Side-chain recognition at a helical surface of RuvC

A protein surface that mixes nonpolar and charged groups poses a problem for any partner: covering the nonpolar groups releases water to good effect, but covering a polar group takes away hydrogen bonds that must somehow be repaid. The site considered here is such a surface on RuvC from Bacillales, an enzyme that resolves Holliday junctions, and the partner is a helical minibinder of 63 residues.

The target sequence is: MRRYIGIDPSTLAGLVELDQDGNVIQAFELQAPKVEEVGLPAELERINWIVEKLEESIFGAGNWGDSINIAIETFAYGAKGKFVAQMYGIGWMLRDALPEYIDVTPTELKKFASGKGTMKKDSLSVEIFKRWGFEHKSDNVRDAYVLAQIARAMHEPVKLTSFQQEIIDALKNPGKPKLRKGKKERVG

The starting binder sequence is: MSRFDFDEDFDDRRHGRRDFEDDLPDLLDFIAALFASDASDEQKEFALALLERLLKKHGVIPR

In silico complex, binder last:
């Protein structure tokens, strides 16, 4: 079985898994249980719990010979707020725990779903529904759904729009995508 | 302005590297940026605890 997983790493983590045909196998938002204790040890344990549960959902029931393809939303550098370290902690611990994945920027995610790199979440929700018929109350799960569709489009013969194809081509060829001129590099 | 405008070789920016040694420079850059921000002392201490945990996990420092 070929499995395609999108993950939105946050304190309310979103995960969506699709099969090779684009059917939703699982979709959920995950939040660590309320902690009675406060402070660094408790927050680190919550972060670890989230990552462990995501790992378990991916690998806990996997079959021999399954193909697993994971797309994760990149860090939003410049983010502000009292939870910024915790958000990045989940992102780093998750990436450290996964064997292989691709990073997808928020701009790439929005372009793939709508053709536009900037869009408000209500408008993006409408575009996701129009394109795939997928709905969910959580914007993190909706983002994870798009990430899973991107992972699927990397490997399956999916009919793509021109803007979707541009995103997929860039993800497949992160190297020299613009070799139109014979430009020489400096060698030091 | 971004590095993407000057160098068309930015294609490895976010692809999953499994070796911790490949990820460590980006993690250190993240921590440096956090320390330069208006993040609280508790958030900065959290980032150091995260770094220590990952360094121990990968055998960079003793447990």
């Amino acid at each position: 079985m070929r499995r395609y997983i999108g993950i939105d790493p946050s304190t309310l983590a979103g995960l969506v898994e699709l099969d090779q045909d684009g059917n939703v196998i699982q979709a959920f938002e995950l939040q660590a249980p309320k902690v009675e204790e406060v402070g660094l040890p408790a927050e680190l344990e919550r972060i670890n719990w989230i990552v462990e549960k995501l790992e378990e959902s991916i690998f806990g029931a996997g079959n021999w010979g399954d193909s697993i393809n994971i797309a994760i939303e990149t860090f939003a550098y410049g983010a502000k707020g009292k939870f910024v370290a915790q958000m990045y902690g989940i992102g780093w611990m998750l990436r450290d725990a996964l064997p292989e994945y691709i990073d997808v920027t928020p701009t790439e995610l929005k372009k793939f779903a709508s053709g536009k790199g900037t869009m408000k979440k209500d408008s993006l929700s409408v575009e996701i529904f129009k394109r795939w018929g997928f709905e969910h109350k959580s914007d993190n799960v909706r983002d994870a759904y798009v990430l899973a569709q991107i992972a699927r489009a990397m490997h399956e013969p999916v009919k793509l729009t021109s803007f979707q194809q541009e995103i997929i081509d860039a993800l497949k060829n992160p190297g020299k995508p613009k070799l139109r001129k014979g430009k020489k590099e400096r060698v030091g | 302005m971004s590095r993407f405008d000057f160098d068309e070789d930015f294609d490895d920016r976010r692809h999953g590297r499994r070796d911790f040694e490949d990820d460590l420079p980006d993690l250190l850059d993240f921590i440096a940026a956090l320390f330069a921000s208006d993040a609280s002392d508790e958030q900065k201490e959290f980032a150091l605890a995260l770094l220590e945990r990952l360094l121990k996990k990968h055998g960079v420092i003793p447990r």

All structures and effects described here are computed predictions about the interface, not measurements. Each variant makes one mutation in the incumbent, the best design so far, and is compared with it.

The first variant has tyrosine in place of Gly16, a residue in the binder's first helix whose backbone hydrogen-bonds to that of target Tyr101. The mutation is predicted to be tolerated, but it brings no gain and is not kept. The tyrosine only grazes target Pro99 and Glu100, and the binder shifts. Binder Arg13 loses its salt bridge to target Glu108, and binder Arg14 its backbone hydrogen bond to target Asp103, while binder Arg18 settles against Tyr101. The lost polar links therefore seem to be dispensable or replaceable.

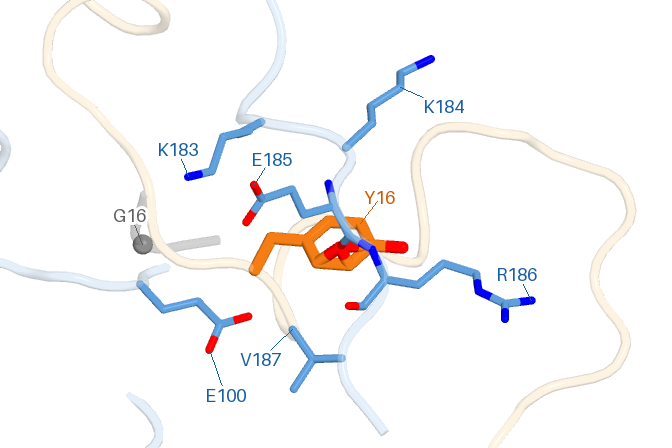
Tyrosine (orange) in place of Gly16 (gray), with the old binder laid onto the new pose and target Glu100 and Lys183 through Val187 in blue. The close-ups each come from a single predicted structure, whose polar contacts are dashed; the discussion ignores those that don't recur across predictions.

In the binder's second helix, Arg53 hydrogen-bonds to target Asn48 and lies against both that residue and Met93. Isoleucine in place of Arg53 is predicted to weaken binding. No reliable pose emerges, so the cause is uncertain, but a short, branched side chain may fail to reach the surface that arginine covers.

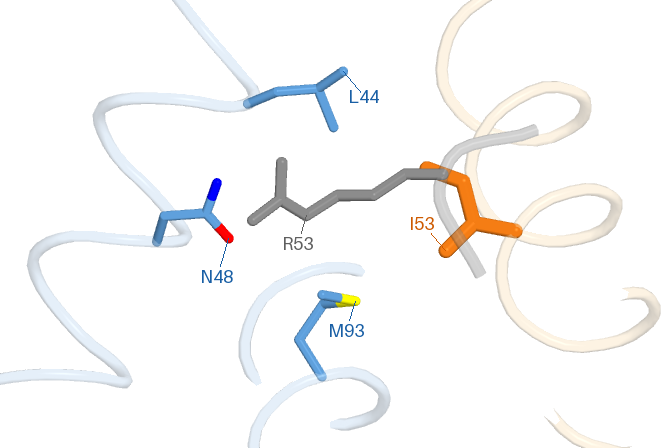
Isoleucine in place of Arg53, with target Leu44, Asn48 and Met93.

Farther along that helix, His58 rests on target Asp96 and hydrogen-bonds to it. With tyrosine in place of His58, the modelled interaction is about as strong as before, and the incumbent stands. The binder takes a different pose, in which the tyrosine meets target Trp92 and hydrogen-bonds to target Tyr101. One arrangement apparently substitutes for another of similar worth.

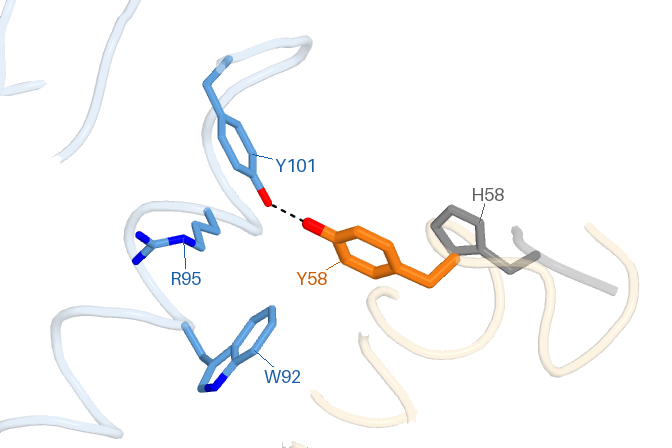
Tyrosine in place of His58, with the old binder laid onto the new pose and target Trp92, Arg95 and Tyr101.

The next variant has threonine in place of Asp11, a first-helix residue with no steady partner on the target. The change is computed to be neutral and is set aside. Threonine just brushes target Thr105, and the shifted binder loses the backbone bond from its Gly16 to target Tyr101, again at no evident net cost.

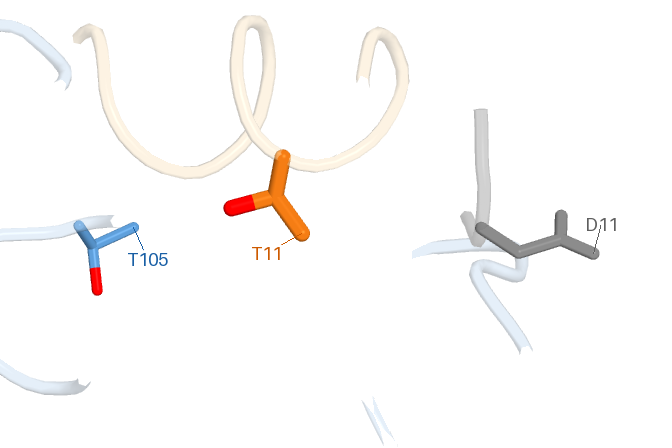
Threonine in place of Asp11, with the old binder laid onto the new pose and target Thr105.

Gln43, in the binder's second helix, hydrogen-bonds to the backbone of target Gly81 and Lys82 and touches target Ala85. Glutamate in place of Gln43 is predicted to be tolerated, without displacing the incumbent. The Ala85 contact survives but the hydrogen bonds do not, and a shift again separates binder Arg13 and Arg14 from their partners. Such bonds may be worth little where water can readily replace them.

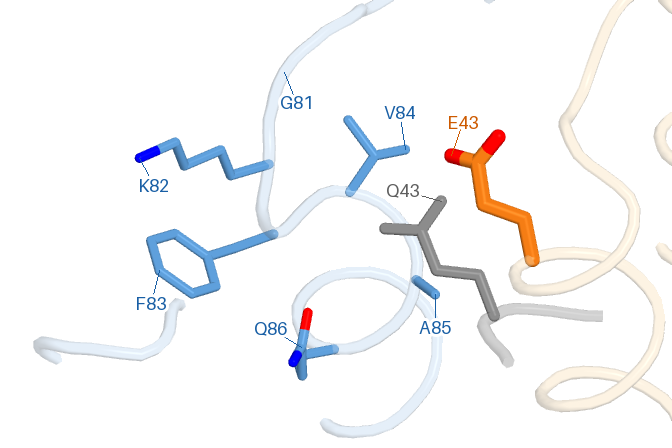
Glutamate in place of Gln43, with target Gly81 through Gln86.

Aspartate in place of Arg53 reverses the charge of the binder residue that contacts target Asn48 and Met93. This variant is a poorer predicted binder, and it cannot be placed on the target with confidence. Aspartate is short, like isoleucine, and its carboxylate would probably be a poor neighbor for methionine.

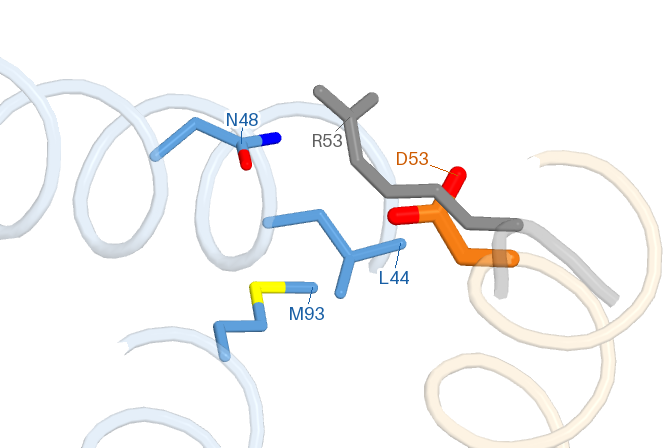
Aspartate in place of Arg53, with target Leu44, Asn48 and Met93.

Phenylalanine in place of Arg53 exchanges the same arginine, with its hydrogen bond to target Asn48 and its contact with Met93, for an aromatic ring. The mutation is predicted to be advantageous, and the variant becomes the incumbent. The ring lies against target Leu44, Asn48 and Met93, and in the shifted pose binder Leu50 also reaches Leu44. Elsewhere, binder Arg14 and His15 leave target Asp103 and Pro174, and binder Asp23 comes near the like charge of target Asp96. Taken together, the variants at position 53 suggest that both reach and nonpolar surface matter. Arginine has the length and isoleucine the nonpolar character, whereas phenylalanine offers both.

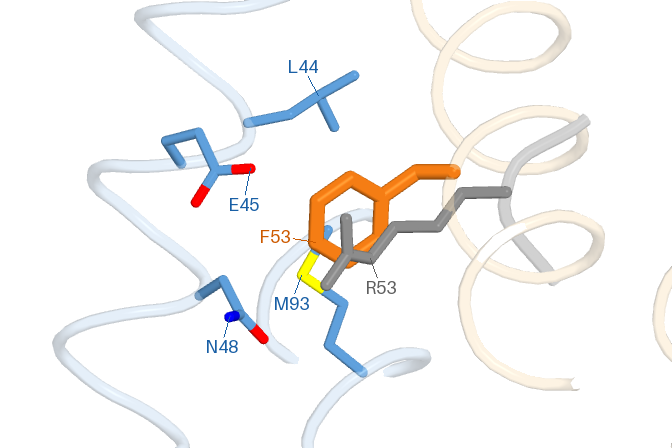
Phenylalanine in place of Arg53, with target Leu44, Glu45, Asn48 and Met93.

Phe46, in the binder's second helix, sits among target Leu40, Glu43, Leu44, Ile47, Ala85 and Gln86. Tryptophan in place of Phe46 is computed to be unfavorable, so phenylalanine stays. The indole keeps the same neighbors and even adds a hydrogen bond to Glu43, so the contacts alone do not explain the result. The pose does shift, perhaps because the larger ring fits this pocket less comfortably.

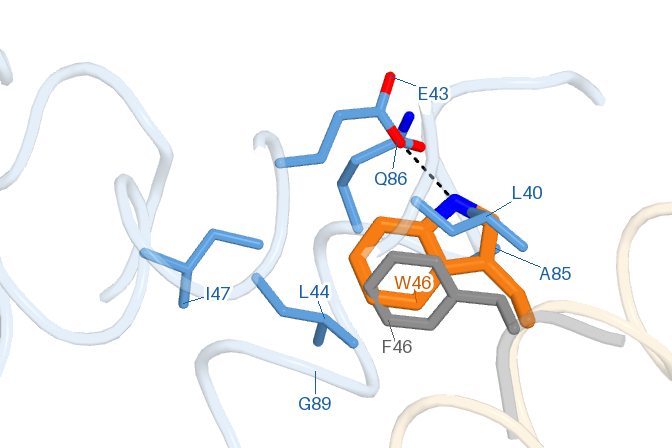
Tryptophan in place of Phe46, with target Leu40, Glu43, Leu44, Ile47, Ala85, Gln86 and Gly89.

Another variant has glutamate in place of Pro25, which lies in the binder's first helix and makes no lasting contact with the target. The modelled interaction gets stronger, and Glu25 joins Phe53 in the incumbent. The glutamate has no steady contact either, although the pose shifts and binder Arg13 now touches target Leu171. The benefit is probably indirect. Proline lacks the amide hydrogen needed for a helical hydrogen bond, so replacing it may steady the segment that presents binder Asp26, Leu27 and Phe30 to target Trp92.

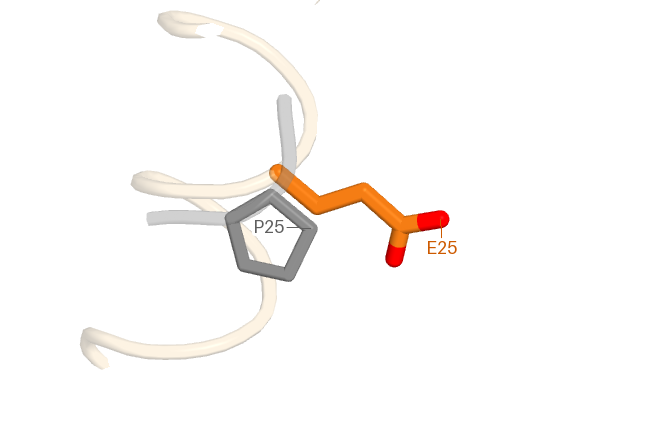
Glutamate in place of Pro25, with no target residue close enough to be drawn.

Binder Phe30 lies against the rings of target Tyr88 and Trp92. Valine in place of Phe30 is predicted to be severely damaging and is rejected. The variant has no dependable pose. Valine is nonpolar but much smaller, and it probably cannot span the two target rings. Its branching close to the backbone also suits a helix less well.

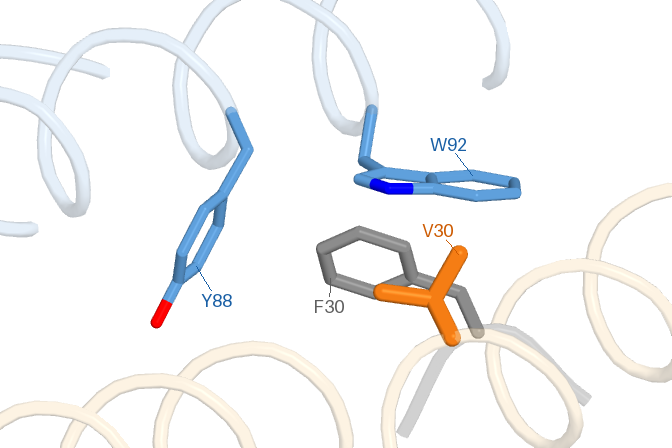
Valine in place of Phe30, laid onto the earlier design's pose, with target Tyr88 and Trp92.

In the incumbent's second helix, Leu50 contacts target Leu44, Gly89, Trp92 and Met93. Glutamate in place of Leu50 is predicted to weaken binding greatly, and leucine is retained. Here too no trustworthy pose is found. A carboxylate in this position would presumably have to shed its water among nonpolar groups, with no positive charge to compensate.

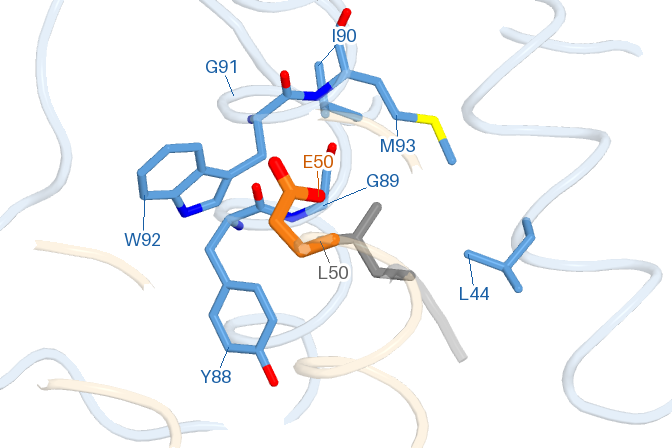
Glutamate in place of Leu50, laid onto the earlier design's pose, with target Leu44 and Tyr88 through Met93.

One helical turn later, binder Leu54 rests against target Asp96. Isoleucine in place of Leu54 leaves predicted binding about the same and is not carried forward. The new side chain only skims Asp96, and binder Arg13 slips away from target Leu171. Neither contact appears to need an exact fit.

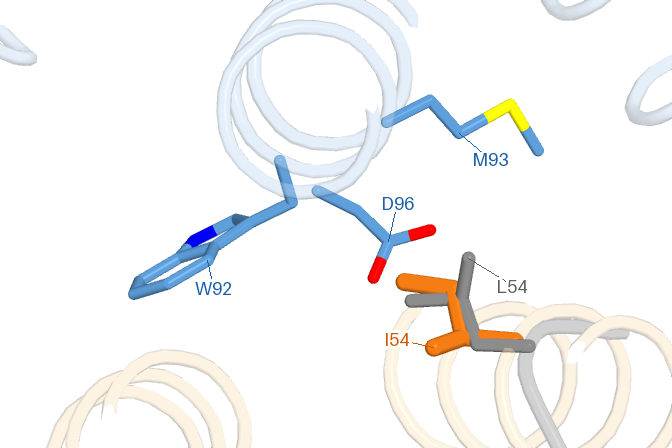
Isoleucine in place of Leu54, with target Trp92, Met93 and Asp96.

Asp23, in the binder's first helix, lies close to target Asp96, which is also negatively charged. Phenylalanine in place of Asp23 is computed to be favorable, and the incumbent now carries it along with Glu25 and Phe53. The ring lies across target Trp92, Arg95 and Asp96. The likely explanation is that it both relieves a repulsion and covers more of the target. The gain comes despite a shift that parts binder Arg13 from target Leu171 and costs target Tyr88 its backbone hydrogen bond with binder Gln43 and its contact with binder Phe46.

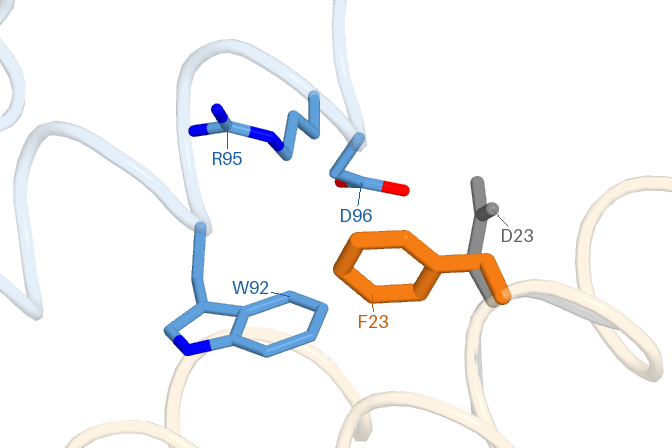
Phenylalanine in place of Asp23, with target Trp92, Arg95 and Asp96.

Arginine in place of Asp11 reverses the charge at a binder position that still has no steady target contact. The mutation is predicted to be tolerated, and the incumbent is unchanged. Arginine finds no regular partner either, although the pose shifts. Together with the threonine variant, this suggests that position 11 lies outside the working interface.

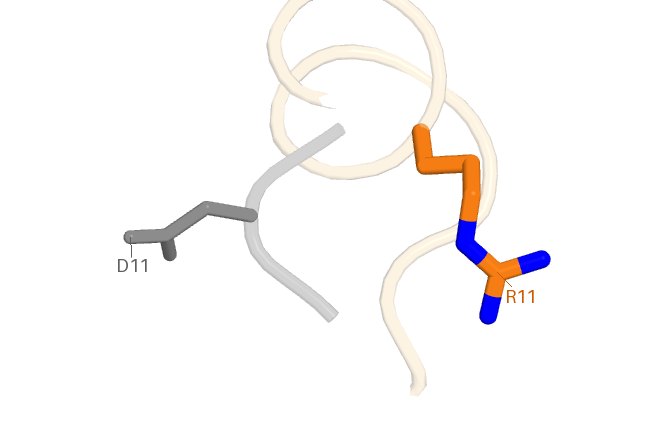
Arginine in place of Asp11, with the old binder laid onto the new pose and no target residue close enough to be drawn.

Tryptophan in place of Phe23 enlarges the binder ring that covers target Trp92, Arg95 and Asp96. The modelled interaction gets weaker, and phenylalanine is kept. Tryptophan holds the same neighbors and adds a hydrogen bond to Asp96. As the pose shifts, binder Arg17 meets target Pro99, and binder Gln43 and Phe46 regain their links to target Tyr88. These added contacts do not account for the decline. As at position 46, the bulkier ring may impose a less favorable seating.

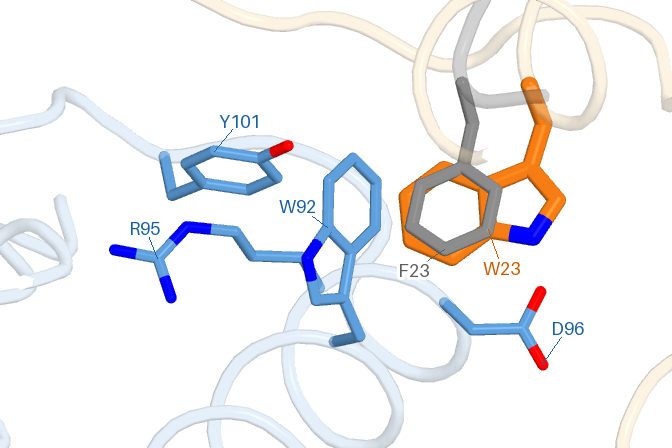
Tryptophan in place of Phe23, with target Trp92, Arg95, Asp96 and Tyr101.

The best design overall has phenylalanine in place of Asp23, glutamate in place of Pro25 and phenylalanine in place of Arg53. It is a far better predicted binder than the starting design, and its interface is modelled with confidence.

Its sequence is: MSRFDFDEDFDDRRHGRRDFEDFLEDLLDFIAALFASDASDEQKEFALALLEFLLKKHGVIPR

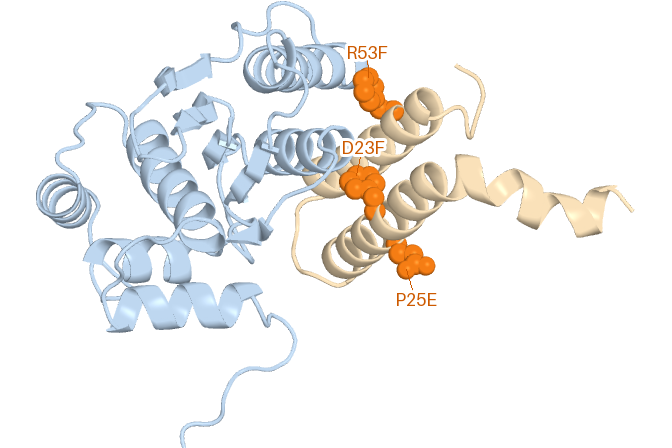
The whole final complex, with the target in pale blue, the binder in pale orange and the side chains that differ from the start as orange spheres.

The predictions favor a binder that covers this site with well-sized nonpolar side chains. From the first helix, Phe23, Leu27 and Phe30 gather around target Trp92, with Phe30 extending to target Tyr88. From the second, Phe46 fills the pocket that includes target Leu40, Ile47 and Ala85, while Leu50 and Phe53 cover target Leu44 and Met93. Glutamate is favored over proline at binder position 25, probably for the sake of the helix. Binder Asp38 forms a salt bridge with target Lys80, though its worth is untested, and binder positions 11, 16, 43, 54 and 58 accept the replacements tried.

The predictions most strongly disfavor a small side chain such as valine at binder position 30 and a carboxylate at position 50. They also disfavor short side chains at position 53 and a negative charge at position 23, beside target Asp96. At positions 23 and 46 they prefer phenylalanine to tryptophan, even though the larger ring supplies an extra hydrogen bond.